Binder edits against a halobacterial output domain protein

The target is the halobacterial output domain-containing protein from Haloarculaceae.

Target sequence: MPREPSDDDEQRGDPPGIVRAQIEPRSETADNEFLELVARLEGVDTTELPSLYREVNHTIENLFKTPPSSAAQMEVAFSYSGYRVTIDQRGNVKLVRVDDSGTA

Starting binder: SREYVAAVPANSGNRIIYRSRGGSADHRHEFFRVVKDLLEEQVEEEEDEERKELLREFYERFKRLYEEVKAFAERERAEAAQ

This is the structural model for those sequences.
Amino acid sequence: MPREPSDDDEQRGDPPGIVRAQIEPRSETADNEFLELVARLEGVDTTELPSLYREVNHTIENLFKTPPSSAAQMEVAFSYSGYRVTIDQRGNVKLVRVDDSGTA
Amino acid sequence: SREYVAAVPANSGNRIIYRSRGGSADHRHEFFRVVKDLLEEQVEEEEDEERKELLREFYERFKRLYEEVKAFAERERAEAAQ
């Protein structure tokens, strides 16, 4: 079955290949919420994903554990599961699939 | 405002990029604290001795930066209160 692209163009949205989502900015839950987000994008269970800890240590947890003030506008970026990921202090997540773009 | 960027190595040789795009001088030390805390955990958990020593050197540099920037921010706050 060919893929339906309709959801990519519902409004003045992001360019194709960019996913934006929200997770709770809580150190206790953010890793699991992030993993569930990626699992949903990949169409797999979270246990099938690469170990988040082995790829990026406690990066997400650490961002929220003792968060800096919002004036700092902190964000973290890393590669995970074929995505380039950016997460900010409010829990805004941006994922850009790298493998599909034919990185030249 | 100033923009701060740090590239921190991860377990797998991945790179973690921390950015701060805003904030006043009062909040500058918070960026270095977040980076320092991650490095501290990485040093404790690194199994390869050569990599552990490299991470320790990064940690010590960021810890010093954090302490210097924090001391500067405290001095500025004290001066503004007079």

All structures and binding outcomes here are computer predictions, and none was measured.

The first mutant was R15W/Q42A. Binder R15 only grazed the target, while Q42, on the first helix, hydrogen-bonded to target N57. The outcome was a large loss of predicted binding. W15 stayed peripheral and A42 made no lasting contact. Losing the N57 bond was a plausible cause, though neither edit was tested alone.

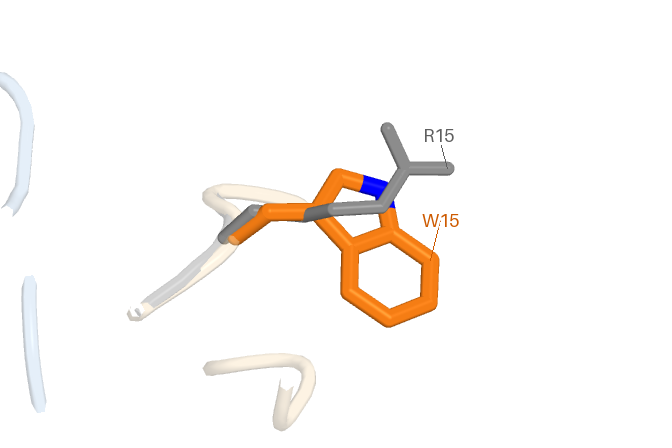
R15W, with no target residue near enough to draw; close-ups show old side chains in gray, new ones in orange and target residues in blue. Each close-up shows one of several predicted models, with close polar atoms joined by dashes; the discussion ignores those that don't recur across predictions.

A10L enlarged a first-strand alanine that rested against target V56. It left predicted binding about as it was, and was not kept. Leucine met the same valine, so the extra bulk apparently found little more to grip.

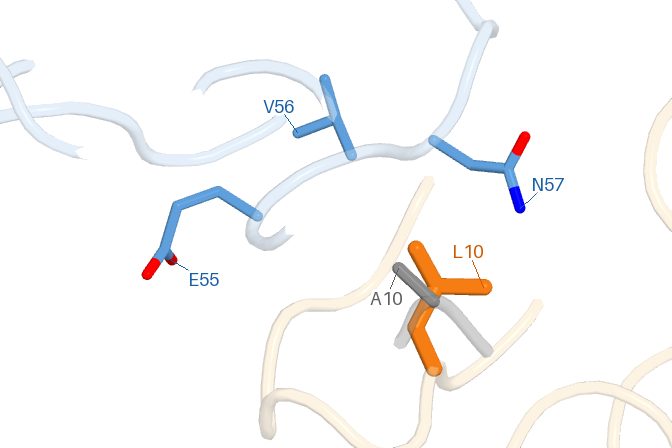
A10L beside target E55, V56 and N57.

E30I replaced a helix glutamate that lay against target P68 and hydrogen-bonded to the backbone of S69. The model indicated impaired binding. Isoleucine still reached P68, but its side chain cannot accept a hydrogen bond, which probably mattered at this target loop.

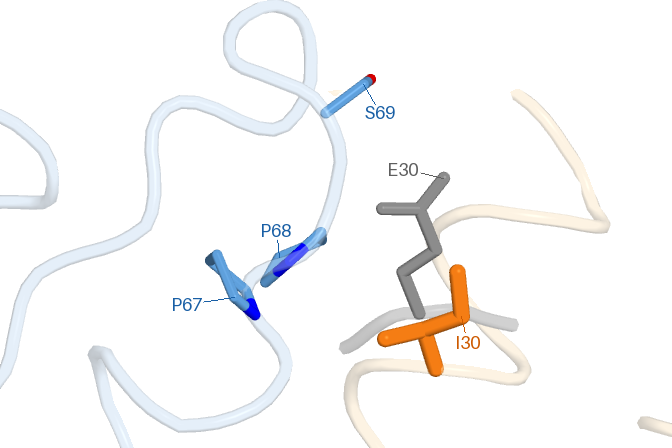
E30I beside target P67, P68 and S69.

Y18F removed the hydroxyl from a second-strand ring touching target M74 and V76. The result was a predicted gain in binding, and this became the parent sequence. F18 also reached target T59, and binder L38 picked up T59 and N62. The shorter side chain may have let the surfaces settle closer.

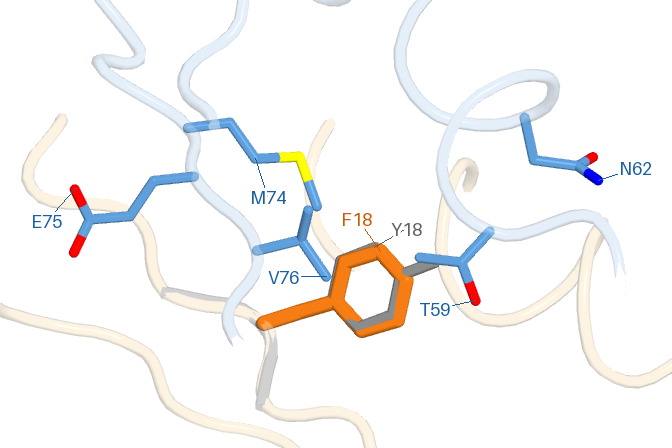
Y18F among target T59, N62, M74, E75 and V76.

Next came A10S/D37N. In the parent sequence, A10 only brushed target E55 through N57, and D37 brushed N62 and T66. The pair strengthened predicted binding, and both edits were carried forward. S10 hydrogen-bonded to the backbone of target R54 and E55, while N37 stayed marginal. A small hydroxyl seemed to suit that exposed backbone, but removing the charge at 37 may also have helped.

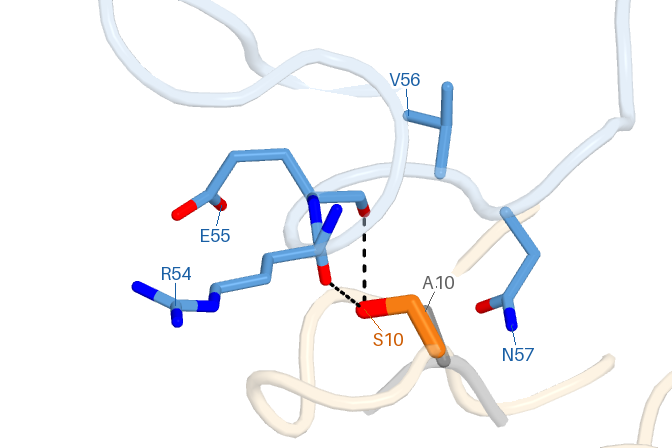
A10S beside target R54, E55, V56 and N57.

V34I lengthened a helix valine nestled against target N62, P68 and M74. Modelled binding was impaired. Isoleucine kept P68 and M74 but not N62, and the distant bond from binder S10 to target R54 disappeared. The extra carbon may have crowded the site and shifted the binder.

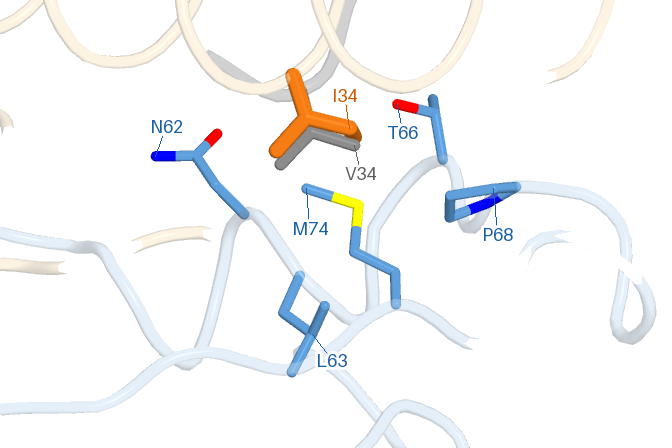
V34I among target N62, L63, T66, P68 and M74.

I17T/V34I combined that same edit with one at I17, whose backbone paired with target A77. The outcome was a loss of predicted binding. T17 preserved the pairing, and I34 now touched target N62, L63 and M74 but not P68. Since V34I was unfavorable alone, threonine's share was unclear.

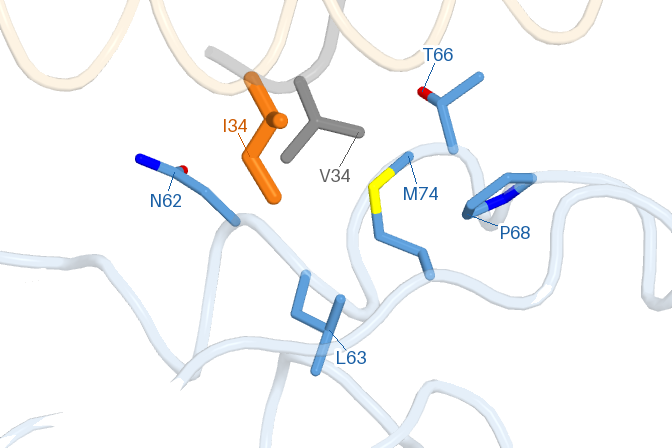
V34I, made alongside I17T, among target N62, L63, T66, P68 and M74.

F18H/H27N changed the ring against target T59, M74 and V76, and a helix histidine that hydrogen-bonded to S69 and touched A71 and A72. Together they strengthened predicted binding, giving a new parent sequence. H18 kept M74 and V76, N27 kept the histidine's partners, and binder I16 gained target F78. Smaller side chains may have fitted more easily, but the contacts did not single out either edit.

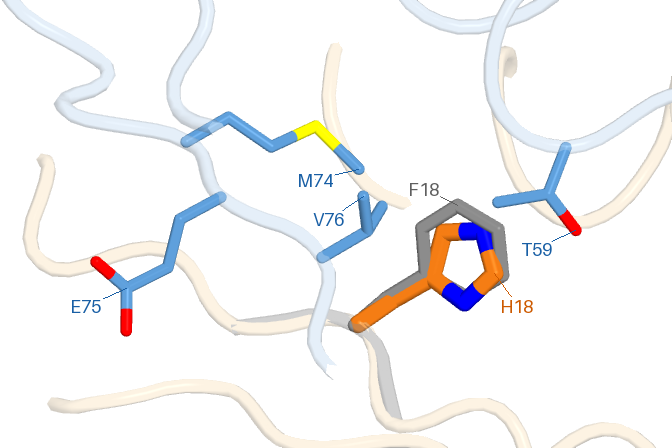
F18H beside target T59, M74, E75 and V76.

R15I/F31L altered the peripheral R15 and a helix phenylalanine touching target M74. The model showed essentially unaltered binding, so the parent sequence stayed. I15 remained at the margin and L31 still met M74, suggesting that the methionine needed a hydrophobic neighbor but not necessarily a ring.

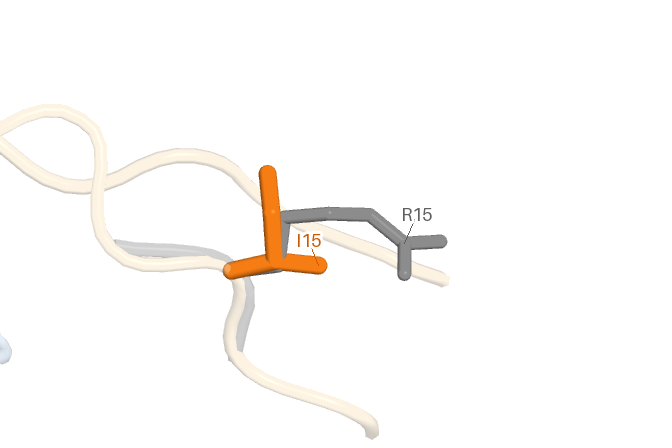
R15I, with no target residue near enough to draw.

S12G/N37R changed a loop serine, which bonded to target E55 and the R54 backbone, and an asparagine that grazed N62. The outcome was a large predicted loss of binding. G12 kept only the backbone bond, and binder S10 lost contacts, although R37 added hydrogen bonds to target N62 and K65. Glycine may have loosened the loop, or arginine may have pushed the helix out of place.

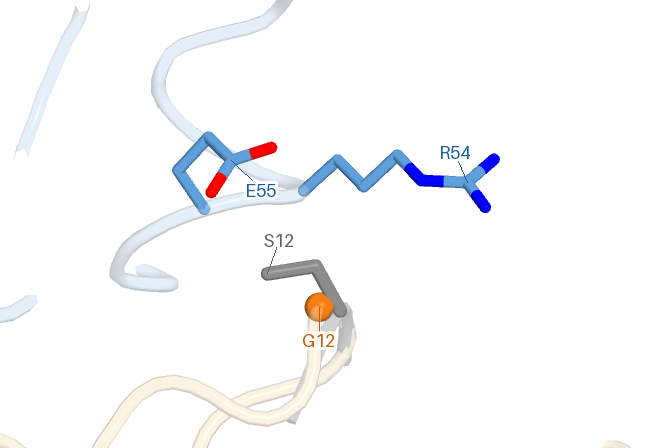
S12G beside target R54 and E55.

I17E/N27D put acids at the isoleucine paired with target A77 and the asparagine bonded to S69. This weakened predicted binding. E17 formed a salt bridge with target R84, but D27 lost the S69 bond and binder E30 lost one there too. The new ion pair may have been too little to offset a looser hold on that loop.

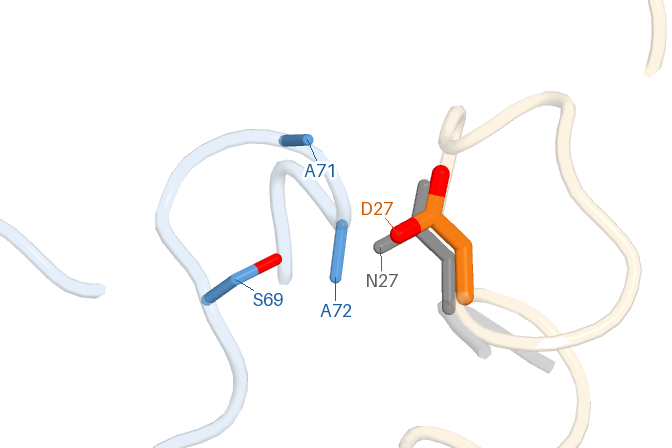
N27D beside target S69, A71 and A72.

N11A/R15I revisited the peripheral R15 and trimmed a loop asparagine that held target R54 and N57 through backbone and side chain. Modelled binding was essentially unaltered, and the edits were dropped. A11 kept both backbone bonds while losing the side-chain bond to N57, and I15 stayed marginal. Position 11 seemed to work mainly through its backbone.

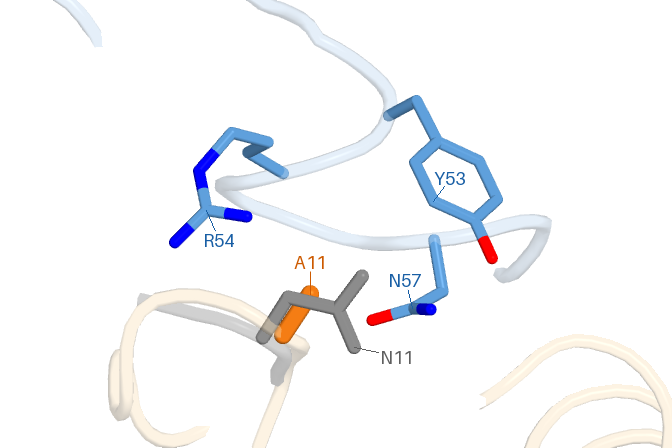
N11A beside target Y53, R54 and N57.

R21Q/E30A replaced a loop arginine bonded to target A72 and Q73, and the glutamate bonded to S69. The result was a loss of predicted binding. Q21 kept the backbone link to A72 but not the Q73 bond, and A30 retained only P68. This fitted the earlier cost of removing E30, though R21Q could have contributed.

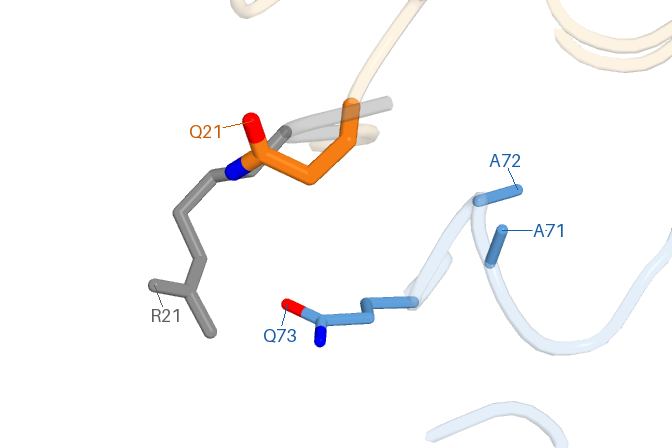
R21Q beside target A71, A72 and Q73.

I16L/E30H changed a strand isoleucine lying across target V56, T59 and F78, along with the S69-bonded glutamate. The pair greatly weakened predicted binding. L16 reached only V56, and H30 lay along target T66, P67 and P68 without bonding to S69. Leucine's different branching may have fitted poorly, compounding the lost polar anchor.

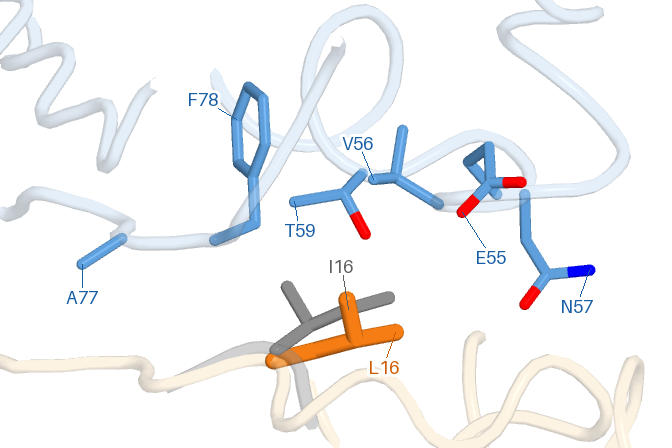
I16L among target E55, V56, N57, T59, A77 and F78.

I17M/Q42E edited the residue paired with target A77 and the glutamine bonded to N57. The model indicated impaired binding. Both interactions survived, and M17 added contact with A77, so the local contacts did not explain the result. Another negative charge facing an acidic target was one possibility.

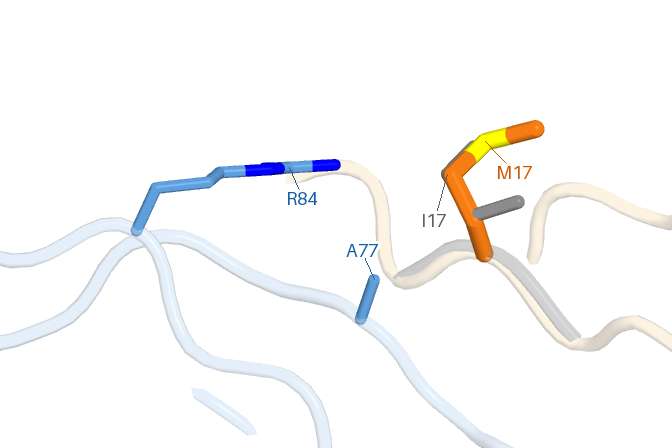
I17M beside target A77 and R84.

E30D/R33A shortened the glutamate at target P68 and S69 and an arginine bonded to the T66 backbone. The outcome was a large loss of predicted binding. D30 kept the S69 bonds, A33 merely touched P67, and binder S10 lost contacts far away. The missing T66 bond or aspartate's shorter reach may have tilted the binder.

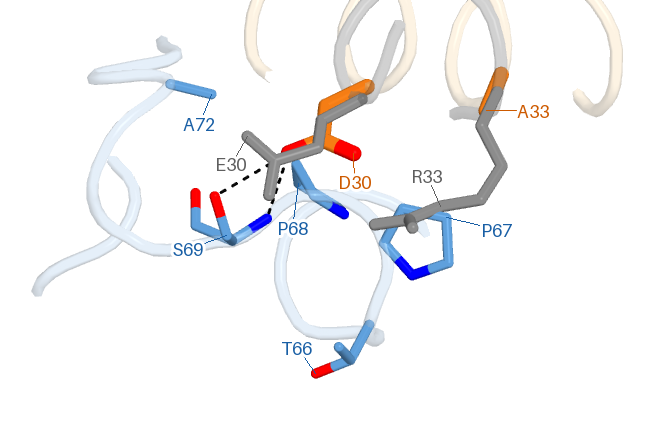
E30D and R33A beside target T66, P67, P68, S69 and A72.

S20G/L38M changed a strand serine bonded to the backbone of target A72 and a helix leucine against H58 and T59. This weakened predicted binding. G20 hardly engaged the target, and M38 retained only T59. Both replacements are more flexible and both gave up an interaction, so either could have been responsible.

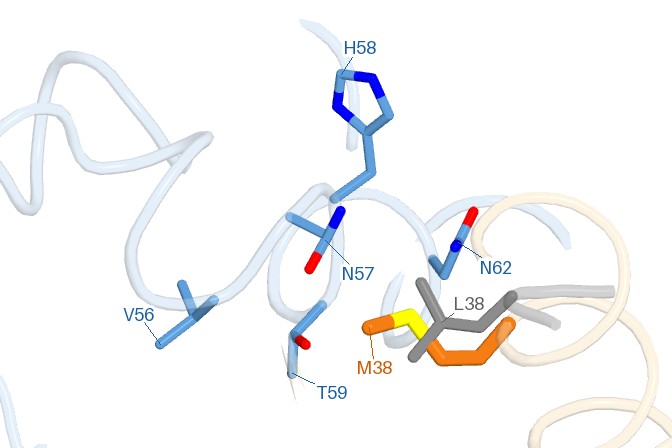
L38M beside target V56, N57, H58, T59 and N62.

The best design overall was the parent sequence left by F18H/H27N, carrying A10S/Y18H/H27N/D37N relative to the start. Its predicted binding was far better than the starting binder's, and its interface was modelled with confidence.

Final binder: SREYVAAVPSNSGNRIIHRSRGGSADNRHEFFRVVKNLLEEQVEEEEDEERKELLREFYERFKRLYEEVKAFAERERAEAAQ

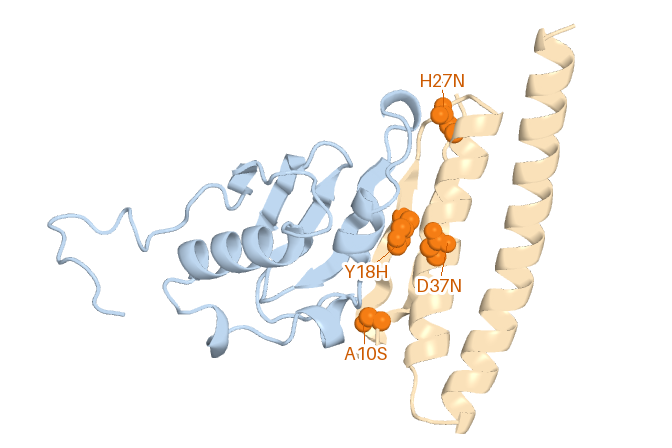
The final complex, with the target in pale blue, the binder in pale orange and side chains that differ from the start as orange spheres.

For this target, the predictions favored a binder strand pairing with target E75 and A77 through the backbones of R19 and I17, with a helix alongside. Binder I16, F31, V34 and L38 covered the patch around target V56, T59, P68, M74 and F78. Shape appeared to matter there: valine beat isoleucine at 34, and phenylalanine beat tyrosine at 18, where the best design had a compact histidine. Leucine was tolerated at 31.

Around that patch, the predictions favored well-placed polar side chains. Binder S10 and S12 held target R54 and E55, N27 and E30 held S69, R33 reached the T66 backbone, and Q42 bonded to N57. Binder S20 and R21 held target A72 and Q73, while E41 met K65 and E45 met Y53. Much of this support came from paired edits or contacts alone, so individual contributions remained uncertain. Positions 11 and 15 accepted alanine and isoleucine without predicted benefit.

The predictions argued against replacing E30 or enlarging V34. They also disfavored the mutants that put glycine at 12 or 20, leucine at 16, or new acids at 17, 27 or 42, and those that cut R33 or Q42 back to alanine. A new salt bridge or hydrogen bond did not rescue the mutants that disturbed existing contacts.